# Side-chain changes in a minibinder against a YgaB family protein

A phenylalanine lay near the middle of the helical site examined here, on a YgaB family protein from Ectobacillus. Leucines and a methionine extended the nonpolar surface around it, with charged and polar residues along the margins. The starting 93-residue minibinder met this surface mainly through its second and third helices.

Target sequence: MNEFDRLVEAQLKTMDQLLDLQTTLERYQIAFRTGEDVAEKILDTKQQLQGIQELFEIQTKQIIESFERDQAVHT

Starting binder sequence: KKKFKKIYKYVKRLKDRAAEMEDDIEKEIVQWLFDIVEQFIELAENLEKSDDKNSSAAAKIYSLIYRILKFLFKKNGGDEDEIEEFMEEFEED

This is the structural model for those sequences.
């Protein structure tokens, strides 16, 4: 498996993590509206989403750079 | 080409719906994901213009775009029927 394929697979996994965190945030937001004490959990989940967002952006750059590097080698 | 015009049209529609979201952090994540999709669309276009060796890579980038758009449909209140309709159009092209 080459580097490009590996990076794409890693980003697909990161996308799964993003989906999981977003679903968790939605659950906590609903619970918060019904009066449950989950404000700290909402904040924690939002911080994790920001971390995943940063990772996703890094992976995007790596994928684009991997293609540009591969194209330069074959040119 | 035709596939990229469809993707761009759906992205714009989803961006308009996302501007109506109430949660500022969710709105920011969705808008940022649209920027990522646009970057991947450009990459896919470049891969299709390249040699035959890049056709497998283009298919993988389309899978990423598809997954991101599926997520964005879900976040924008799209129901399962709307997601399925988009998937069918995406596969036809």

All structures and effects on binding came from computational prediction, and none was measured. Every swap was made in the binder, and each mutant was built from, and compared with, the best design so far.

## 1. K74R

Binder K74, on helix 3, had no lasting contact with the target. Arginine was predicted to leave binding essentially unchanged, and the starting design was retained. R74 only grazed target L19 and T23, apparently too lightly to matter.

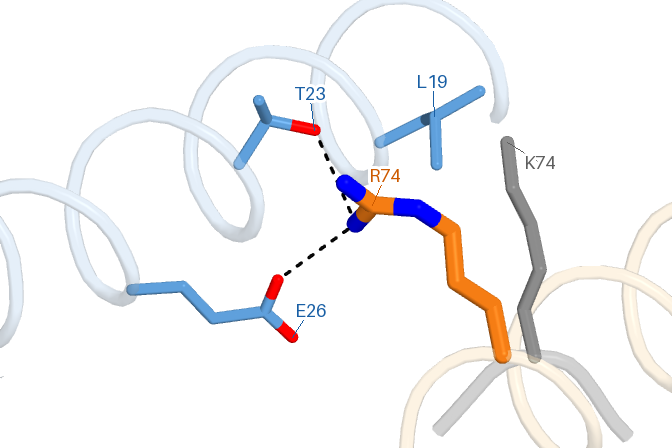
K74R near target L19, T23 and E26, with the old side chain in gray, the new one in orange and target residues in blue. Each close-up shows one of several predicted models, with close polar atoms joined by dashes; a bond that most other predictions lack is treated as absent in the text.

## 2. D23Y/I36L/F71L

In the binder, loop residue D23 hydrogen-bonded to target Q29, I36 on helix 2 rested on target F56, and F71 on helix 3 covered target M15, L18, L19 and Q22. The mutant was a poorer predicted binder and was dropped. It gave no reliable pose, so the loss could not be traced to a particular contact.

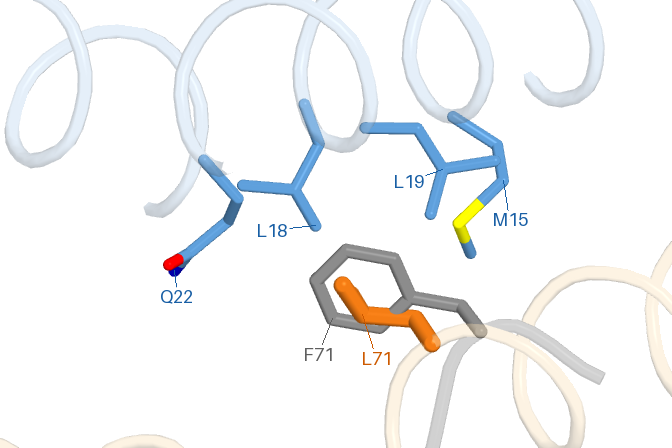
F71L with target M15, L18, L19 and Q22.

## 3. E26K/L64K/R67W

Binder E26 lay near the like-charged target E26. On helix 3, L64 packed against target V8, Q11 and L12, while R67 touched target L12 and paired with D16. Together the swaps were predicted to impair binding and were rejected. The complex was uncertain, but placing a charge on nonpolar surface and removing a salt bridge may have outweighed any relief of repulsion.

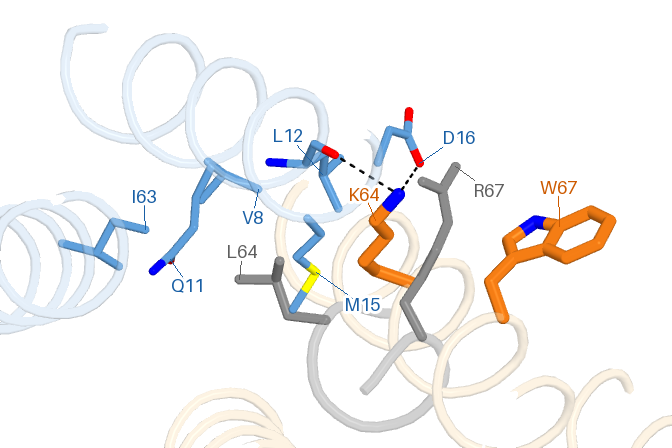
L64K and R67W among target V8, Q11, L12, M15, D16 and I63.

## 4. F40D/I61L/L64F

Binder F40, on helix 2, contacted target Q11, T60 and I63; I61 touched target F4, and L64 lay on target V8, Q11 and L12. This mutant was expected to be a weaker binder and was set aside. No dependable pose emerged. The cost of burying aspartate at position 40 was one plausible cause, although no swap was isolated.

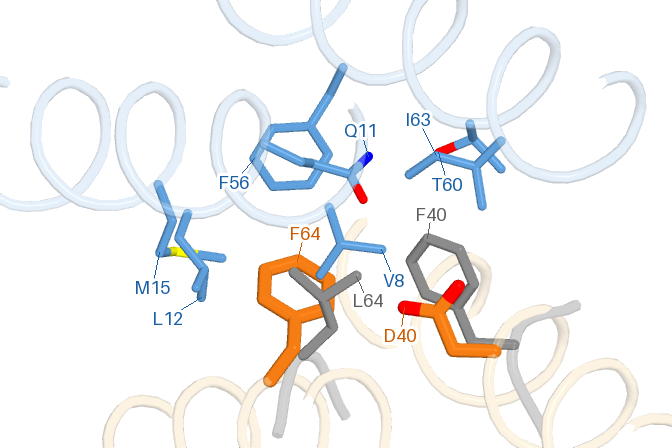
L64F and F40D with target V8, Q11, L12, M15, F56, T60 and I63.

## 5. A57I

Binder A57, on helix 3, sat against target F4. Isoleucine was expected to reduce affinity, so alanine stayed. The mutant could not be placed with confidence, and its branched side chain may have been too large for the space beside the ring.

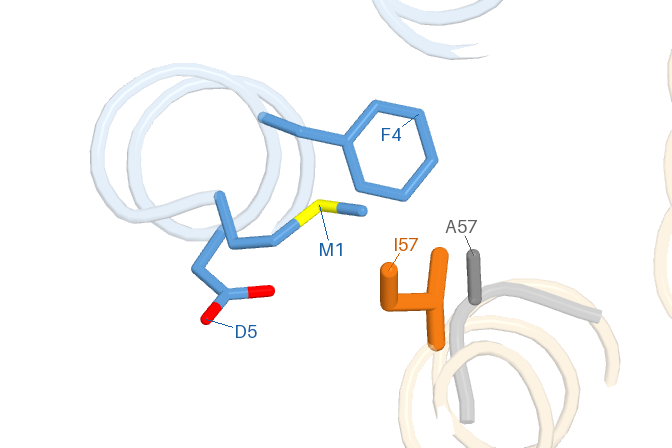
A57I beside target M1, F4 and D5.

## 6. L47I

Binder L47, toward the end of helix 2, packed against target F67. The swap was predicted to improve binding, and this mutant became the best design so far. I47 kept the F67 contact, and binder L43 now also reached target I64. Since leucine and isoleucine are isomers, the gain probably reflected a small adjustment in local packing.

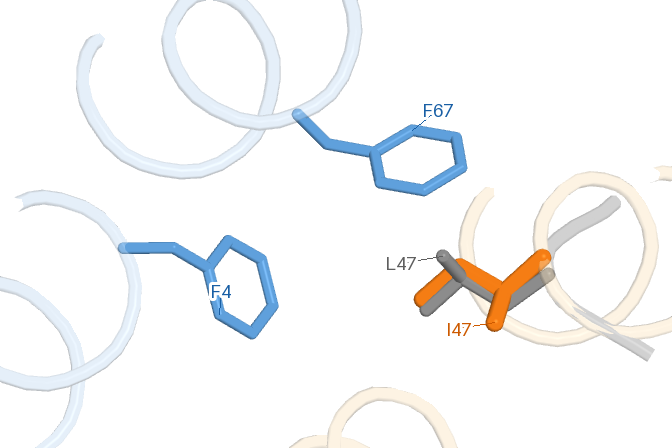
L47I with target F4 and F67.

## 7. K74R

In the L47I background, binder K74 still lacked a steady partner on the target. Arginine again made no appreciable difference to predicted affinity and was not kept. It was no more engaged than the lysine had been.

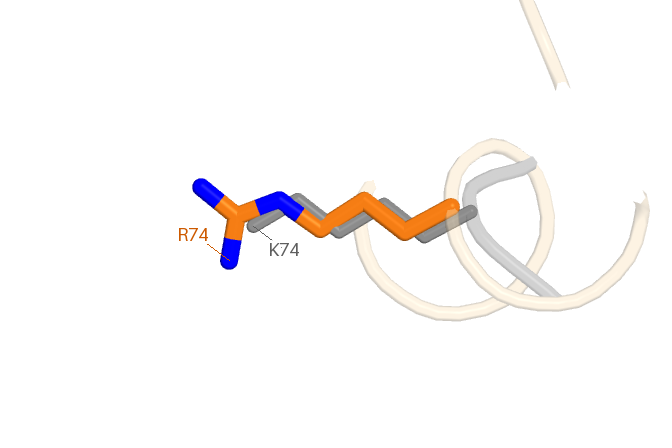
K74R, with no target residue near enough to be drawn.

## 8. I36F/L43K/S50R

Binder I36 lay on target F56, L43 packed against target I64 and F67, and loop residue S50 brushed target F67 and Q71. The mutant was expected to be a much weaker binder and was discarded. Without a trustworthy pose, crowding at position 36 and a charge on the nonpolar patch at 43 both remained possible explanations.

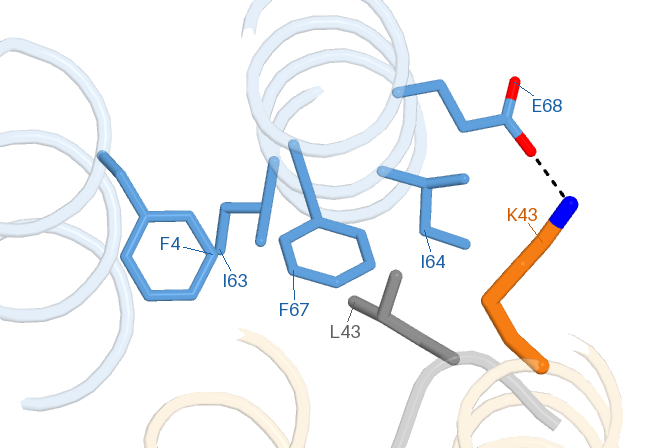
L43K among target F4, I63, I64, F67 and E68.

## 9. I25V/F40S/L43I

Along binder helix 2, I25 touched target K46, F40 met target Q11, T60 and I63, and L43 lay on target I64 and F67. The combination was predicted to impair binding and was not adopted. V25 held its contact and I43 added target F4, but S40 lost steady contact altogether. The space vacated by the ring was a likely cost, which a new salt bridge from binder K60 to target E9 did not offset.

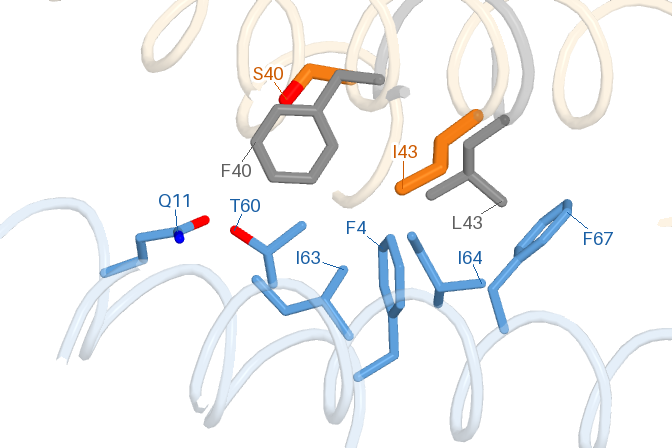
L43I and F40S with target F4, Q11, T60, I63, I64 and F67.

## 10. E26P/E28D/L64K

Binder E26 now hydrogen-bonded to target Q22, E28 skimmed target Q53, and L64 packed on target V8, Q11 and L12. The result was a poorer predicted binder, which was rejected. Its pose was unresolved. Proline might have disturbed helix 2, and lysine again put a charge where leucine had covered nonpolar surface.

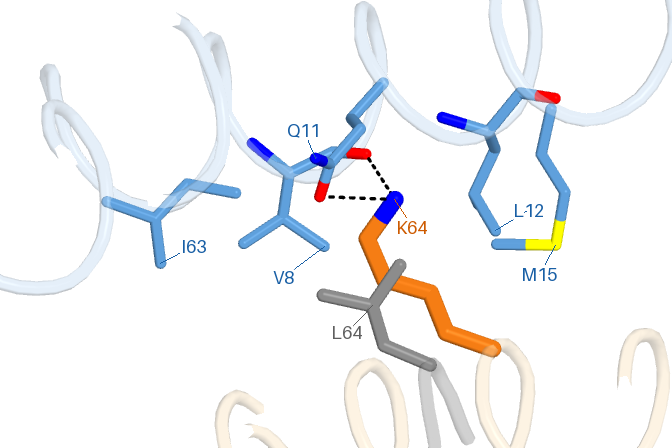
L64K facing target V8, Q11, L12, M15 and I63.

## 11. I61V/R67Q/K75Q

On binder helix 3, I61 touched target F4. R67 packed on target L12 and paired with D16, while K75 packed on target Q22 and paired with E26. Predicted binding hardly moved, and the L47I design stood. V61 drew back from F4 and both salt bridges disappeared, but Q67 kept L12, Q75 hydrogen-bonded to Q22, and binder D23 bonded to target Q29. These ion pairs thus seemed replaceable.

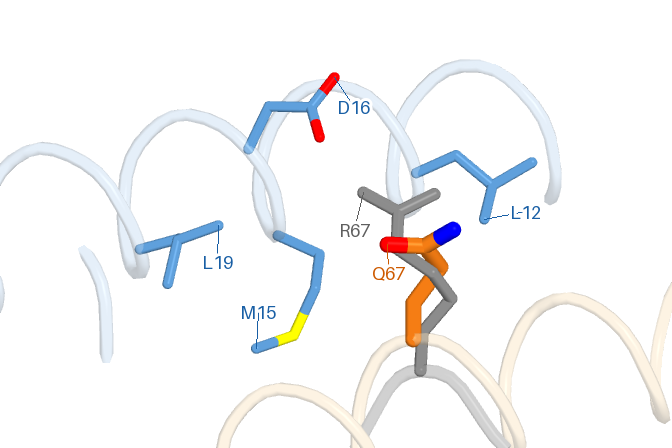
R67Q near target L12, M15, D16 and L19.

## 12. K53A

Binder K53 occupied the loop before helix 3, without a persistent target contact. Alanine was expected to leave affinity about the same and was not carried forward. It too stayed clear of the target, and a hydrogen bond gained between binder D23 and target Q29 brought no evident benefit.

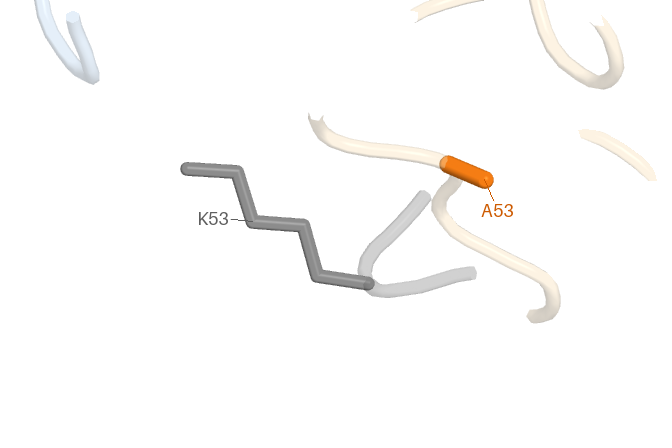
K53A, with the old binder overlaid on the new pose and no target residue close enough to be drawn.

## 13. F71L

The ring of binder F71 spanned target M15, L18, L19 and Q22. With leucine, the mutant was a comparable predicted binder, so phenylalanine remained. L71 retained only L19, but binder L64 and I68 both picked up target M15, perhaps compensating. By inference, the loss in mutant 2 owed more to its other swaps, although the background differed.

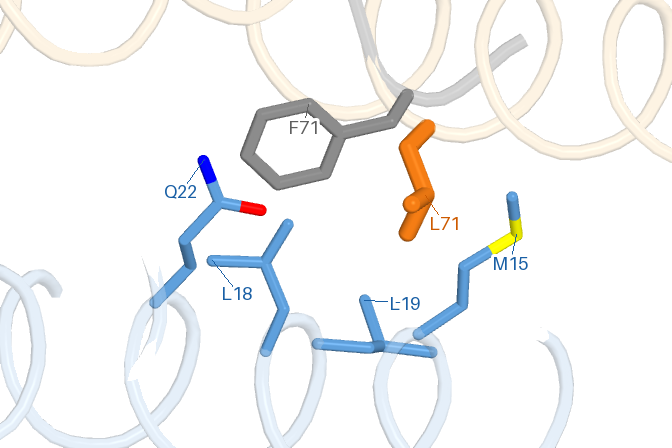
F71L against target M15, L18, L19 and Q22.

## 14. W32N/I36S/K74R

Binder W32, on helix 2, packed on target Q53 and F56 and hydrogen-bonded to E57. I36 also touched target F56, while K74 had no steady partner. This mutant was expected to be a stronger binder and became the best design so far.

N32 left F56 but kept Q53 and the bond to E57. S36 packed on F56 and T60 and hydrogen-bonded to the latter, and R74 took over the salt bridge to target E26 from binder K75. Binder I25, E26 and I29 gained contacts with target Q50, Q29 and Q53, respectively. Smaller polar side chains may have let helix 2 settle closer. K74R had been neutral alone, but the individual contributions here were not separable.

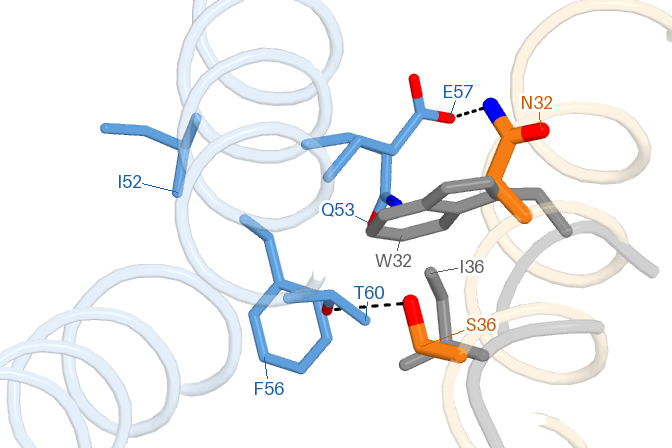
W32N and I36S with target I52, Q53, F56, E57 and T60.

## 15. Q39K/F40M/I68V

Binder Q39 packed on target T60 and I64, F40 on target Q11, T60 and I63, and I68 on target F56. The swaps were expected to enhance affinity, and all were carried into the new best design so far.

K39 made only glancing contacts, M40 shifted to F56, and V68 touched both M15 and F56. Binder E28, N32 and R74 gained hydrogen bonds to target Q50, Q53 and T23, respectively, although binder I25 and E26 lost some contacts. Flexible methionine and compact valine may have fitted better around F56, but neither was tested alone.

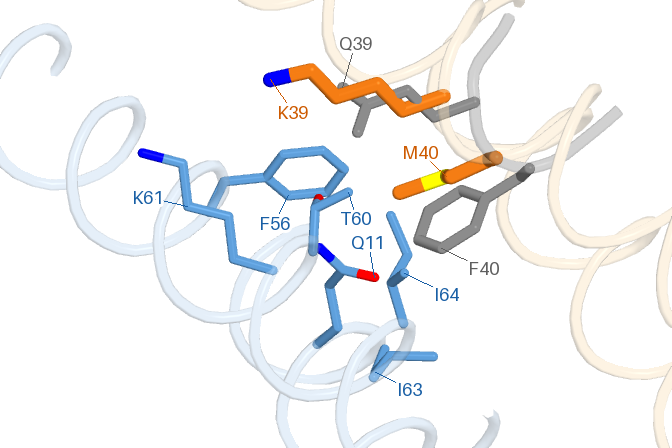
F40M and Q39K among target Q11, F56, T60, K61, I63 and I64.

## 16. L43V/S50N/K60Y

Binder L43 lay on target I64 and F67, S50 grazed target F67 and Q71, and K60 formed a salt bridge with target D5. The mutant was predicted to impair binding and was dropped. V43 exchanged I64 for target F4, N50 merely brushed Q71, and Y60 packed on target D5, V8 and L12 without the ion pair. Binder M40 also lost target F56, suggesting that the packing had shifted well beyond the swapped residues.

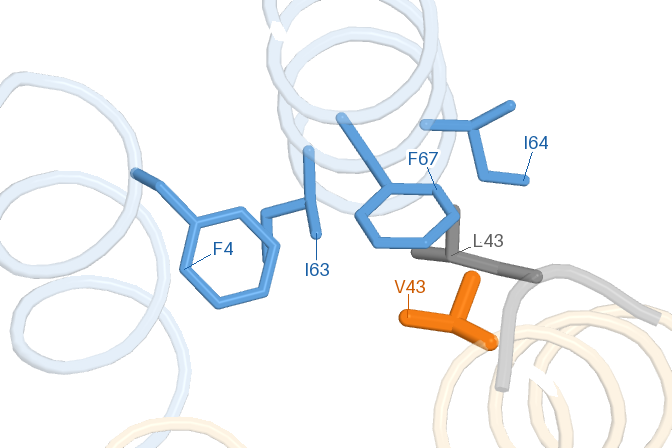
L43V with target F4, I63, I64 and F67.

## 17. K39E/I47A/N76V

Binder K39 lightly touched target T60, K61 and I64, I47 packed on target F67, and N76 had no steady contact. Little change in affinity was predicted, and mutant 15 was retained. E39 formed a salt bridge with target K61, A47 still met F67, and V76 remained unengaged. The new ion pair may have balanced the smaller side chain at 47 and the lost bond between binder R74 and target T23.

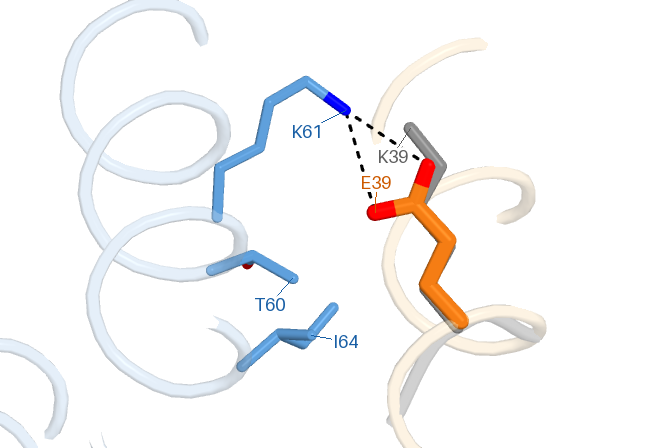
K39E near target T60, K61 and I64.

## 18. F4V

The binder's own F4, on helix 1, made no regular contact with the target. Valine gave a similar predicted binder and was not adopted. V4 was likewise uninvolved, consistent with a position outside the interface.

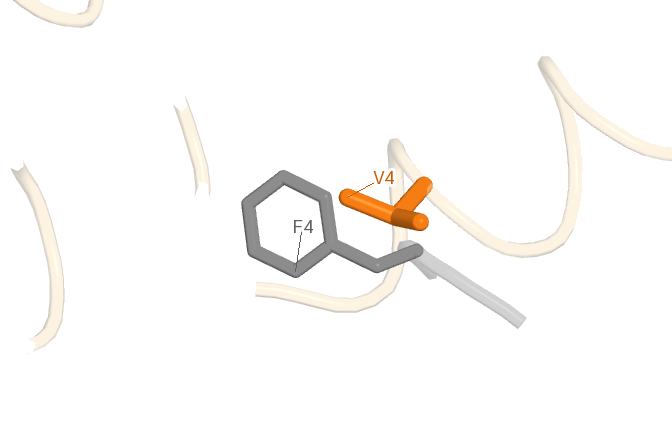
Binder F4V, with no target residue within drawing range.

## 19. S36F

Binder S36 packed against target F56 and T60. Phenylalanine was expected to reduce affinity sharply and was rejected. F36 kept both contacts and added target Q11, but further along the helix binder E26 lost target K46, and E28 and I29 lost target Q50. Despite new contacts elsewhere, the ring probably wedged helix 2 out of position. This agreed with the large loss in mutant 8, which also carried F36.

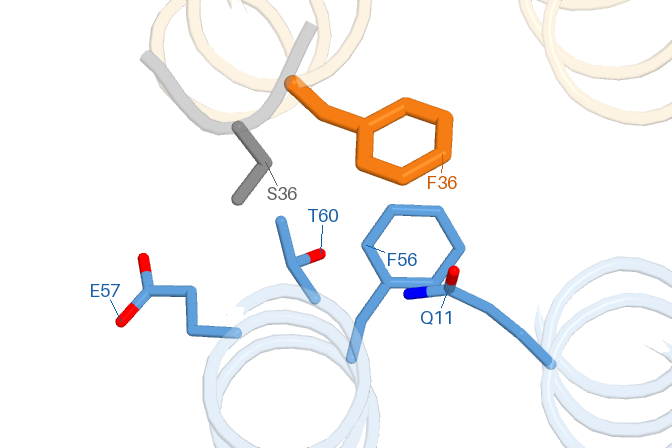
S36F with target Q11, F56, E57 and T60.

## What the target asks of a binder

Mutant 15 was the best design overall, carrying W32N/I36S/Q39K/F40M/I47 in place of L47, together with I68V/K74R. It was a far better predicted binder than the start, with a confidently modelled interface.

Final binder sequence: KKKFKKIYKYVKRLKDRAAEMEDDIEKEIVQNLFDSVEKMIELAENIEKSDDKNSSAAAKIYSLIYRVLKFLFRKNGGDEDEIEEFMEEFEED

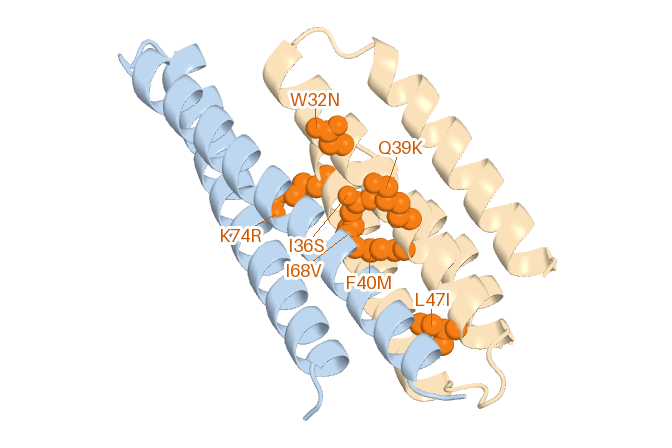
The final complex, with the target in pale blue, the binder in pale orange and side chains that differ from the start as orange spheres.

The predictions favored close packing around target F56 without excess bulk: a small residue at binder position 36, surrounded by nonpolar L33, M40 and V68. Binder L43 and I47 covered the target patch at I64 and F67, and small A57 joined I61 against target F4. Binder L64 lay on target V8, Q11 and L12, and every combination that replaced it fared worse. Position 71, over target L19, accepted phenylalanine or leucine.

At the margins, the favored design offered polar partners: binder D23 and E26 for target K46, E28 and N32 for target Q50 and Q53, K60 for target D5, and R74 for target T23 and E26. The salt bridge from binder R67 to target D16 appeared less essential.

The predictions argued most clearly against an aromatic ring at position 36 and added bulk at 57. On the weaker evidence of combined swaps, they also disfavored lysine at 43 or 64, and aspartate or serine at 40.